Nanobody variants against primosomal replication protein N

The nanobody covers a surface of Pelomicrobium primosomal replication protein N built mainly from strands. Valines and an isoleucine form a hydrophobic patch, flanked by a proline at the start of a helix, a short threonine-proline-alanine stretch and a polar, arginine-rich loop. All structures here are models, so every effect on binding is a prediction rather than a measurement.

Target sequence: MNRVLLSGRTAALSPLRRTPAGIPVLDFRIRHGSEQMEAGHVRRVEGEVEAVCVGPLAETIAAAGQGSGARFGGFLANRRQGSSQVVLHVTEFELLKD

Starting nanobody: QVQLVESGGGLVQAGGSLRLSCAASGRTSSILLVGWFRQAQGKEREFVATIIWVNGKTYYTNSVKGRFTISRDDATNTVYLQMNSLKPEDTAIYYCAALARVYDSETGEYEFYDYWGQGTQVTVSS

Here is the predicted structure of the unmutated complex.
């Protein structure tokens, strides 16, 4: 099982690029902030996660624009072979309303 | 390496249906998505439909929504494009393509690579 759900805002949107086949690719970051229960105590959590999206969903995320609040779903994979750095491969995207 | 073989094209009257097949073989575990693209005579290749490998989500270009359905048979690694209510403007060579994330030993990084089928002709007569 490799499934991650994360809410946050898009940041550092790279220009939408395409493979030779024309498949869209978007590199960006997700800036997250929340309050979480940990060991019986509420804790404020902030973080930023490297993300990539491929296919038509990448166009949707790019069109929503930087700073969009959303729920992201996907899976983690290594950024490089042999590295512990991970990238969230985004396969689900839902804009959140205030 | 991923190999893709299309089949199912042919001649059909407007309003008819066809089902295209795309059989994937090789290192299919590296596939992120499979899509159908088409190229009409004298036009650029355009996106038609795609299915995301991990979760089965589908996406369609606007002109085929409600008429075409992309699906996957996990047991055979075969992707289908069911084309209903065909119109003359759907006439094109249809290509199956896969996007994979593959380790590139020269860069030391994972890179995105496209793999293509040879194409199958769909002709819709009025």
């Amino acid at each position: 099982m490799n499934r991650v759900l994360l809410s946050g805002r898009t940041a550092a949107l790279s220009p939408l690029r395409r493979t030779p086949a024309g498949i869209p690719v978007l590199d960006f970051r997700i800036r997250h902030g929340s309050e979480q229960m940990e060991a019986g105590h509420v804790r404020r959590v902030e973080g930023e996660v490297e993300a990539v999206c491929v296919g038509p969903l990448a166009e949707t995320i790019a069109a929503a624009g930087q700073g969009s609040g959303a729920r992201f779903g996907g899976f983690l994979a290594n950024r490089r072979q042999g590295s512990s750095q991970v990238v969230l491969h985004v396969t689900e995207f839902e804009l959140l309303k205030d | 390496q991923v190999q893709l073989v299309e089949s199912g094209g042919g001649l059909v009257q407007a309003g008819g249906s066809l089902r295209l097949s795309c059989a994937a073989s090789g290192r299919t575990s590296s596939i992120l998505l499979v899509g159908w693209f088409r190229q009409a005579q004298g036009k650029e290749r355009e996106f038609v439909a795609t299915i995301i490998w991990v979760n089965g989500k589908t996406y369609y270009t606007n002109s085929v929504k409600g008429r075409f359905t992309i699906s996957r048979d996990d047991a055979t690694n075969t992707v289908y494009l069911q084309m209903n209510s065909l119109k003359p403007e759907d006439t094109a060579i249809y290509y199956c393509a896969a996007l994979a994330r593959v380790y590139d030993s020269e860069t030391g990084e994972y890179e995105f690579y496209d793999y293509w089928g040879q194409g199958t002709q769909v002709t819709v007569s009025s």

Residues are numbered sequentially along each chain, not by an antibody scheme. Each variant is made from the incumbent, the best design so far, and compared with it. Both chains have a V54, so I always say which is meant.

1. T50D, in the binder's CDR2, is predicted to leave binding about the same. Aspartate lies against target P56 just as threonine does, so this contact seems to tolerate a small charged side chain. Elsewhere, binder R101 gains a hydrogen bond to the backbone of target R79, while binder V54 loses touch with target T91. The starting design remains the incumbent.

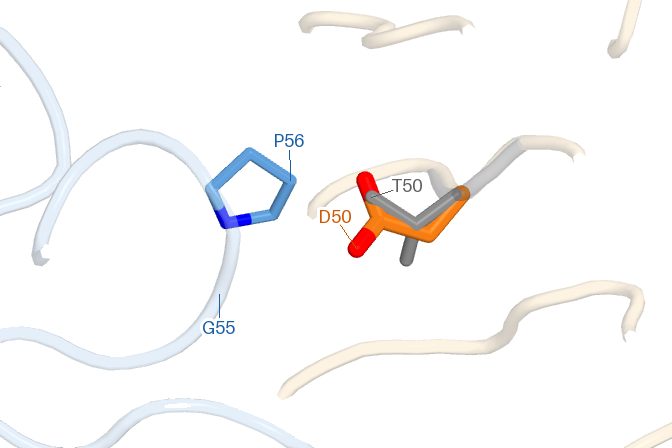
T50D beside target G55 and P56, with the old side chain in gray, the new one in orange and target residues in blue. Dashes in these pictures mark polar contacts in a single prediction; the text goes by what most predictions agree on, which may be fewer bonds.

2. N55Y, also in CDR2, is predicted to bind far worse. The asparagine hydrogen-bonds to target T91, on a strand, whereas the tyrosine variant cannot be placed on the target with confidence. A long aromatic side chain probably cannot reproduce the close polar contact of a compact amide. Asparagine stays.

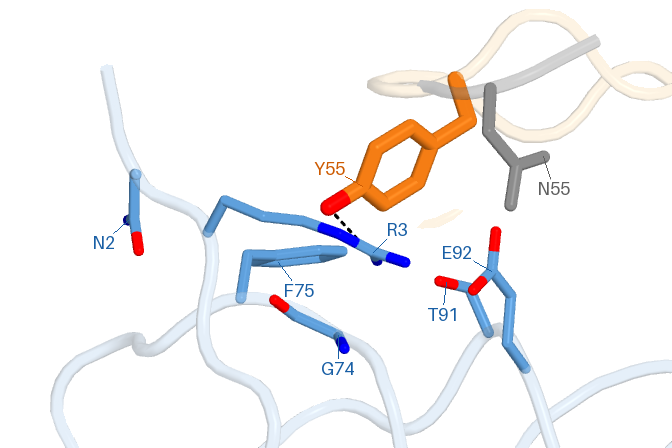
N55Y with nearby target residues, including F75, T91 and E92.

3. Y113I, in CDR3, is computed to be favorable, and this variant becomes the incumbent. Neither side chain makes a lasting contact with the target, so the contacts do not explain the gain. The position lies between binder F112 and D114, which both touch the target, and a β-branched residue might help set their backbone, though that is conjecture.

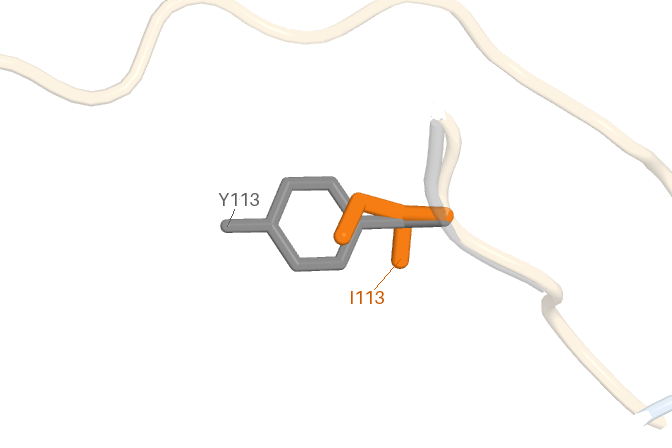
Y113I, with no target residue near enough to draw.

4. L99Y is predicted to impair binding severely and is dropped. In the incumbent, this CDR3 leucine rests against target I23 and V54, in the hydrophobic patch. With tyrosine, the modeled complex is too uncertain to read. A rigid ring with a polar tip may be a poor fit between these aliphatic side chains.

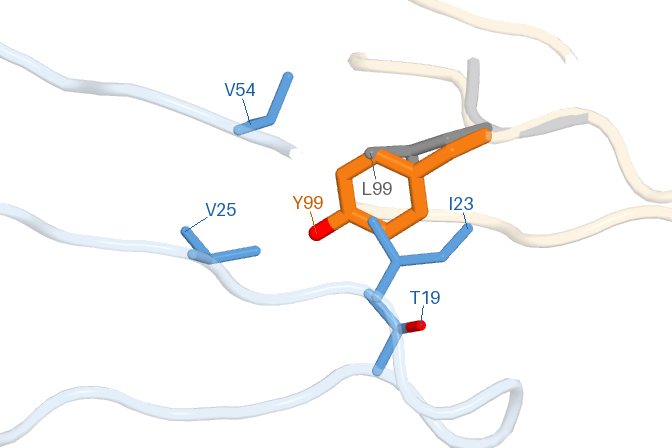
L99Y overlaid on the earlier design's pose, with target T19, I23, V25 and V54.

5. N55Y, now on the incumbent carrying Y113I, is again computed to be strongly unfavorable. Here the asparagine's hydrogen bond goes to the backbone of target T91, and once more the tyrosine variant has no reliable placement. The same result in both backgrounds suggests a local need for the smaller polar side chain, which is retained.

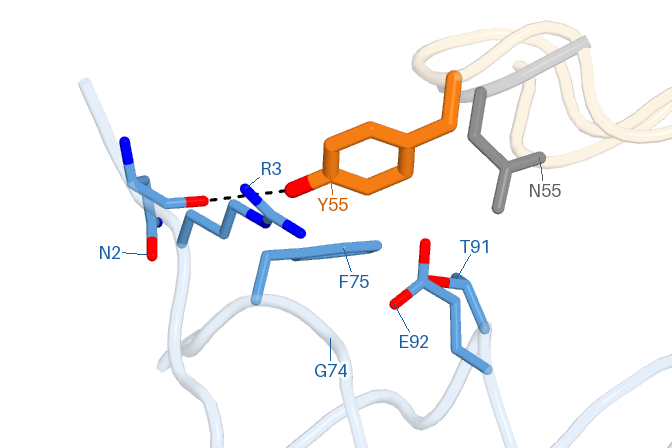
N55Y in the Y113I background, near target F75, T91 and E92.

6. With L99A, the nanobody is predicted to bind much worse. Alanine removes most of the side chain that meets target I23 and V54, and no convincing binding arrangement emerges. Since a larger residue also fares badly, the site seems to need filling as well as freedom from crowding. The incumbent stands.

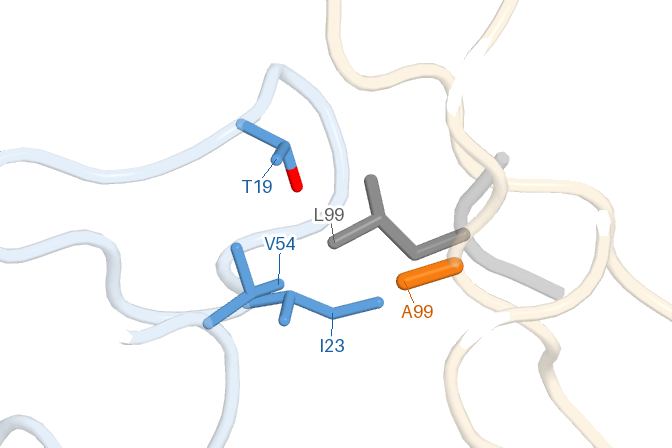
L99A beside target T19, I23 and V54.

7. Y110L, in CDR3, is computed to be roughly neutral and is not carried forward. Tyrosine leans on target R80, while leucine only brushes target R79 and H89. The surrounding contacts shift: binder Y103 meets target R80 and hydrogen-bonds to the backbone of target N78, a bond that binder R101 gives up, and the backbone of binder T107 bonds to R80. These new contacts may offset the loss of the ring.

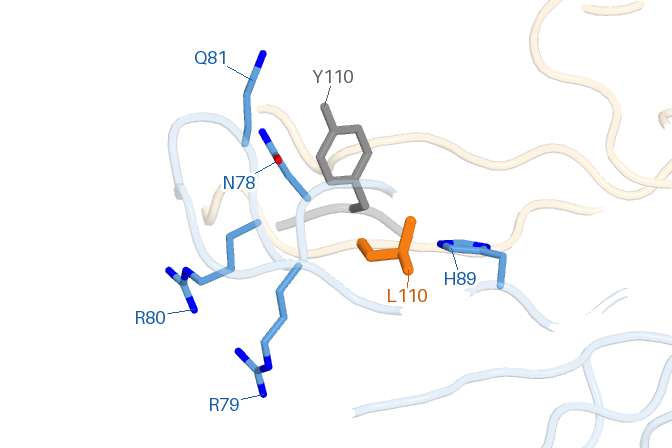
Y110L among target N78, R79, R80, Q81 and H89.

8. L99M is predicted to impair binding greatly, so leucine is kept. Methionine is hydrophobic and close to leucine in volume, yet the fit against target I23 and V54 gives way to an unreliable model of the complex. Taken with tyrosine and alanine, this suggests that the patch favors leucine's branched shape, and that hydrophobicity alone is insufficient.

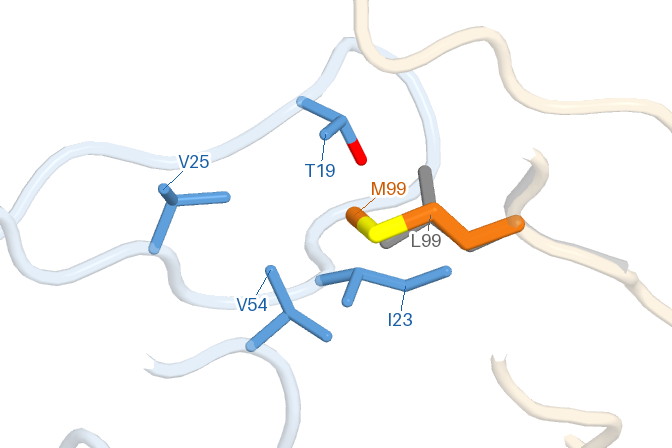
L99M with target T19, I23, V25 and V54.

9. E106D is predicted to improve binding and joins Y113I in the new incumbent. This CDR3 change keeps the negative charge and shortens the side chain by a methylene. Neither residue consistently touches the target, so there is no direct explanation at the interface. Aspartate often stabilizes turns, and it may do so here.

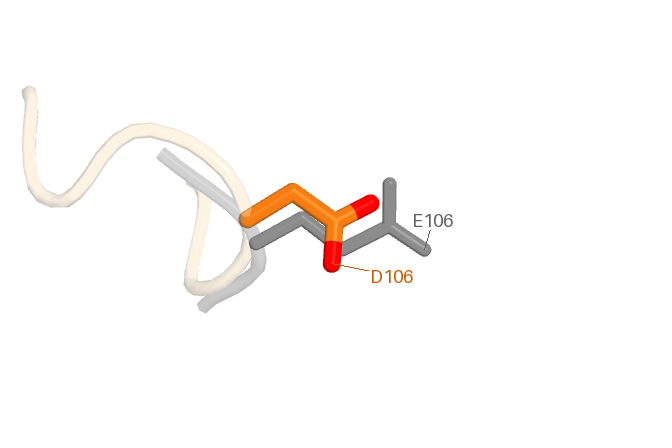
E106D, with no target residue within drawing range.

10. For S29D, in CDR1, predicted binding is essentially unchanged. Neither serine nor aspartate holds a contact with the target, so the added charge apparently has nothing there to pair with or disturb. The incumbent keeps its serine.

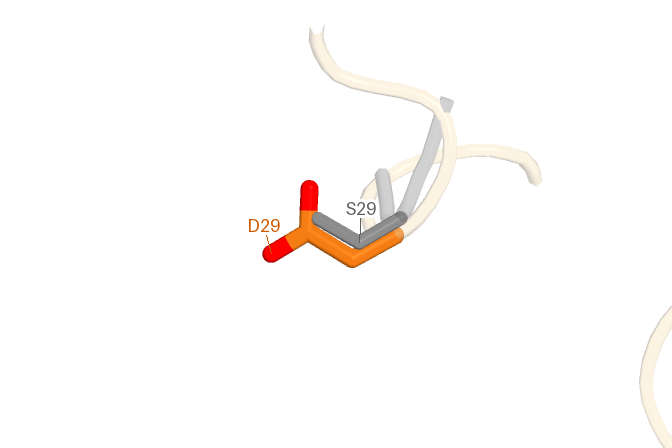
S29D, without any target residue close enough to show.

11. A97F, at the base of CDR3, is computed to be highly unfavorable. Alanine has no regular contact with the target, whereas phenylalanine reaches target I23. Binder L33 in turn loses its contact with I23, although binder Y110 gains one with target Q81. The ring may be displacing a better-fitting partner from an already occupied patch, and the change is discarded.

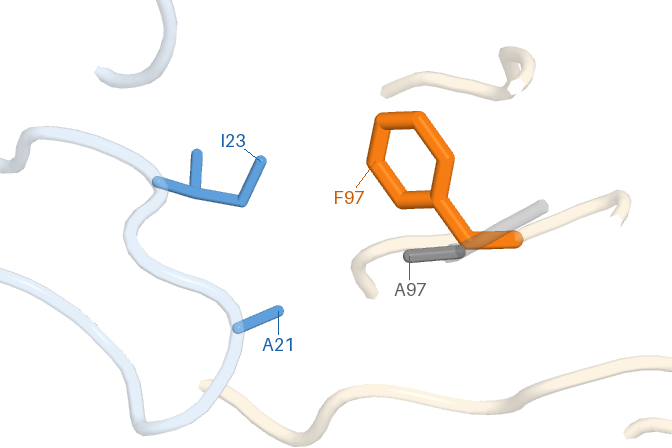
A97F next to target A21 and I23.

12. G108M makes little difference to predicted binding and is not adopted. This CDR3 glycine only grazes target R80 and Q81, and methionine does the same. In this background there seems to be room for a side chain, but little for it to grip.

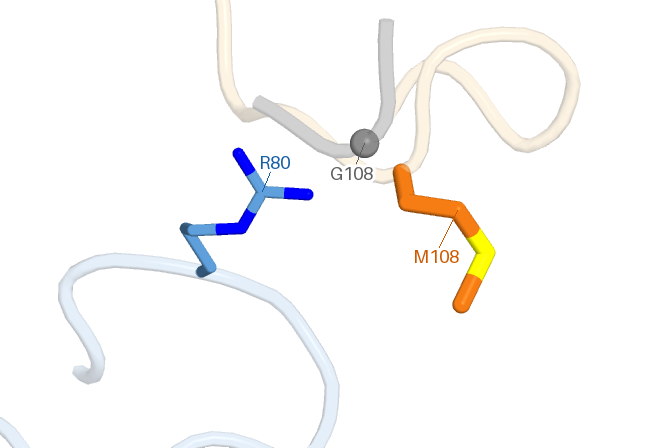
G108M near target R80.

13. The G108T variant is also predicted to bind about as well as the incumbent. Threonine, like the glycine it replaces, makes only glancing contact with target R80 and Q81. A short branched residue thus appears as acceptable here as a long flexible one, with no advantage from either. Glycine remains.

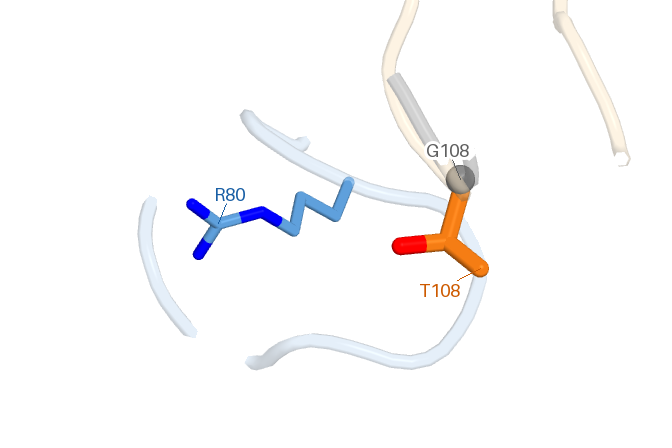
G108T alongside target R80.

14. Y103A, in CDR3, is predicted to bind better and becomes the incumbent, carrying Y113I and E106D with it. Alanine keeps the contact that tyrosine makes with target Q81. In addition, binder G108 now forms a backbone-to-backbone hydrogen bond with Q81, and binder Y110 settles against the same residue. Removing the ring plausibly lets CDR3 fit more closely around the target's polar loop.

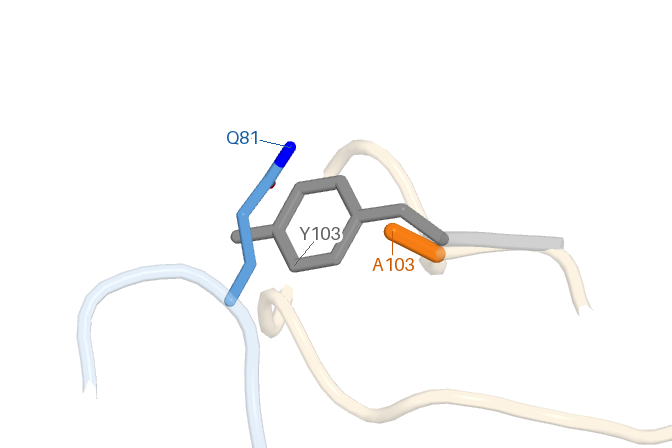
Y103A beside target Q81.

15. T107S is computed to be very unfavorable, although it removes only a methyl group from CDR3. Threonine lightly touches target R80, serine has no persistent contact, and binder E109 no longer lies against R80. Those losses seem small for so large an effect, so threonine's branching may also support the loop's shape. It is retained.

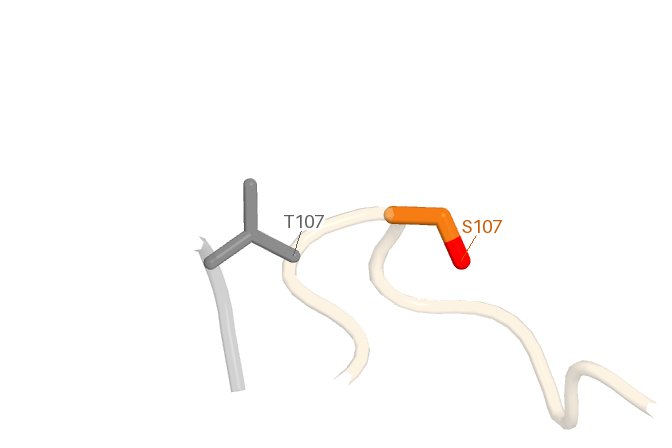
T107S, with the old binder overlaid on the new pose and no target residue near enough to draw.

16. D114Y, near the end of CDR3, is predicted to impair binding sharply. The aspartate hydrogen-bonds to target T19 and to the backbone of target A21, while also resting against A21. The tyrosine variant yields no trustworthy complex. Its hydroxyl, at the far end of a ring, probably cannot stand in for a short carboxylate, and the incumbent is unchanged.

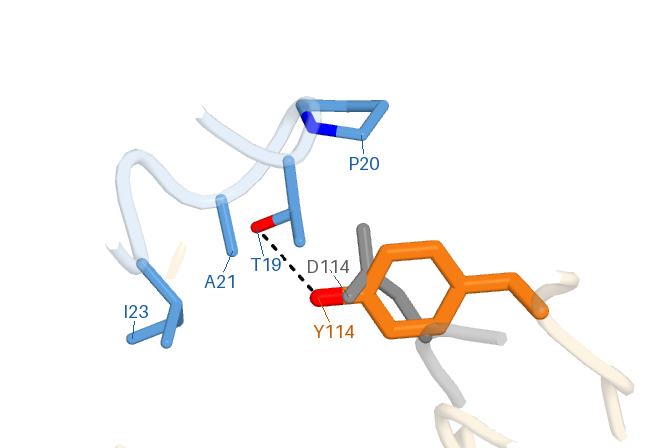
D114Y with target T19, P20, A21 and I23.

17. The CDR1 variant L32F is predicted to bind considerably worse and is set aside. Leucine contacts target V54, and phenylalanine extends that reach to target F75 and H89. Binder N55 gains a hydrogen bond to target T91, and binder Y59 one to its backbone. However, binder T50 parts from target P56, binder V54 from target T91, and binder L99 from target V54. The larger ring seems to buy its contacts by unseating the existing packing.

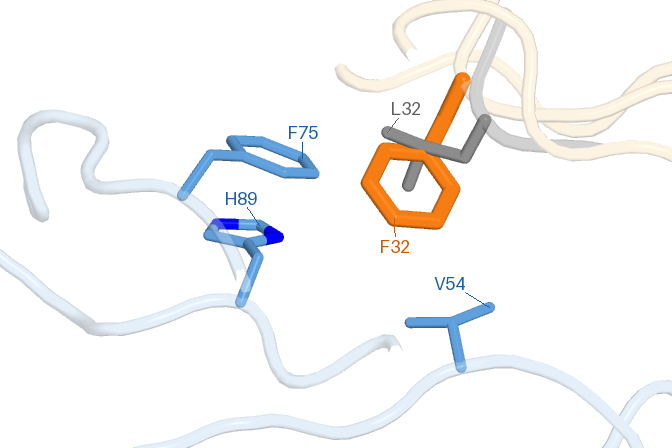
L32F among target V54, F75 and H89.

18. G108D is computed to be strongly unfavorable, and glycine stays. Aspartate forms a salt bridge with target R80, and its backbone hydrogen-bonds to target R79, but glycine's backbone bond with target Q81 is gone. Binder A103 also leaves Q81, and binder R101 loses its hydrogen bond and packing with target H89. The charge pair may pull CDR3 out of a better arrangement. Because methionine and threonine were tolerated before Y103A, the penalty could reflect the charge, the new background or both.

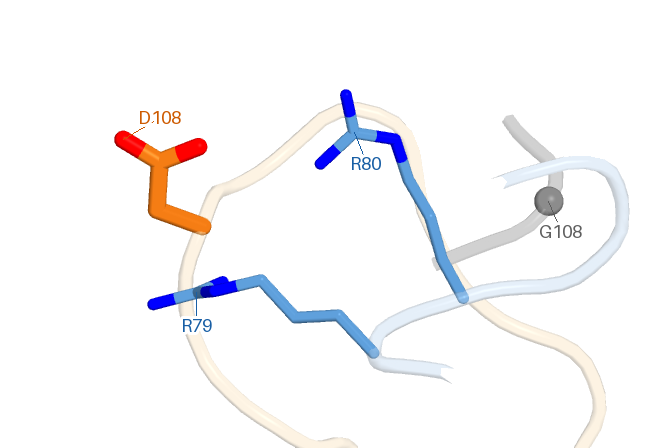
G108D near target R79 and R80, with the old binder overlaid on the new pose.

19. D114F is predicted to bind far worse and is not kept. Phenylalanine has no side-chain group to replace aspartate's hydrogen bonds to target T19 and the backbone of A21, and its complex cannot be modeled with assurance. Together with tyrosine, this points to a site suited to a compact hydrogen-bond acceptor, though lost charge and added bulk are not separated.

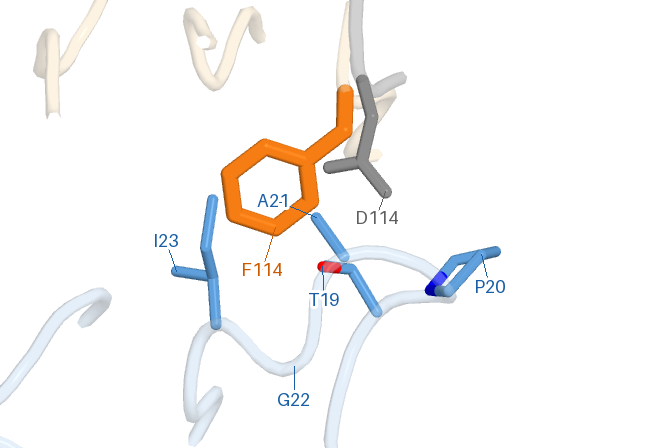
D114F overlaid on the earlier design's pose, with target T19, P20, A21, G22 and I23.

The best design overall carries Y113I, E106D and Y103A. It is predicted to bind far better than the starting nanobody, and its interface is modeled with confidence.

Final nanobody: QVQLVESGGGLVQAGGSLRLSCAASGRTSSILLVGWFRQAQGKEREFVATIIWVNGKTYYTNSVKGRFTISRDDATNTVYLQMNSLKPEDTAIYYCAALARVADSDTGEYEFIDYWGQGTQVTVSS

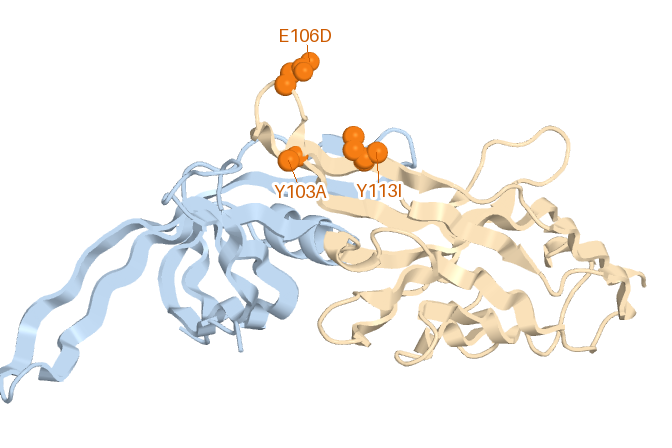
The final complex, with the target in pale blue, the binder in pale orange and the side chains that differ from the start as orange spheres.

The predictions favor a binder that fits this target's hydrophobic patch closely. Binder L32, L33 and L99 cover target V54, with L33, L99 and framework F37 meeting target I23, while binder F112 spans target V25, V52, V54 and H89. Leucine is preferred at 99 over every alternative tried, and at 32 over phenylalanine. Alongside, binder F47, T50 and Y59 surround target P56, and binder V54 meets target F75 and T91.

At the margins, the models favor compact polar side chains: binder D114 for target T19 and the A21 backbone, and binder N55 for the T91 backbone. Against the target's polar loop, they favor a small residue at binder position 103, with T107 and G108 preserved. In that arrangement binder R101 bonds to target H89 and the N78 backbone, binder E109 pairs with target R80, and binder Y110 lies along the loop. Binder D106 and I113 are favored too, apparently for indirect reasons.

The changes to avoid, by these predictions, are aromatic rings at binder positions 32, 55, 97, 99 and 114, serine at 107 and aspartate at 108. On this surface, a new contact or salt bridge is not expected to help when it comes at the cost of the fit already in place.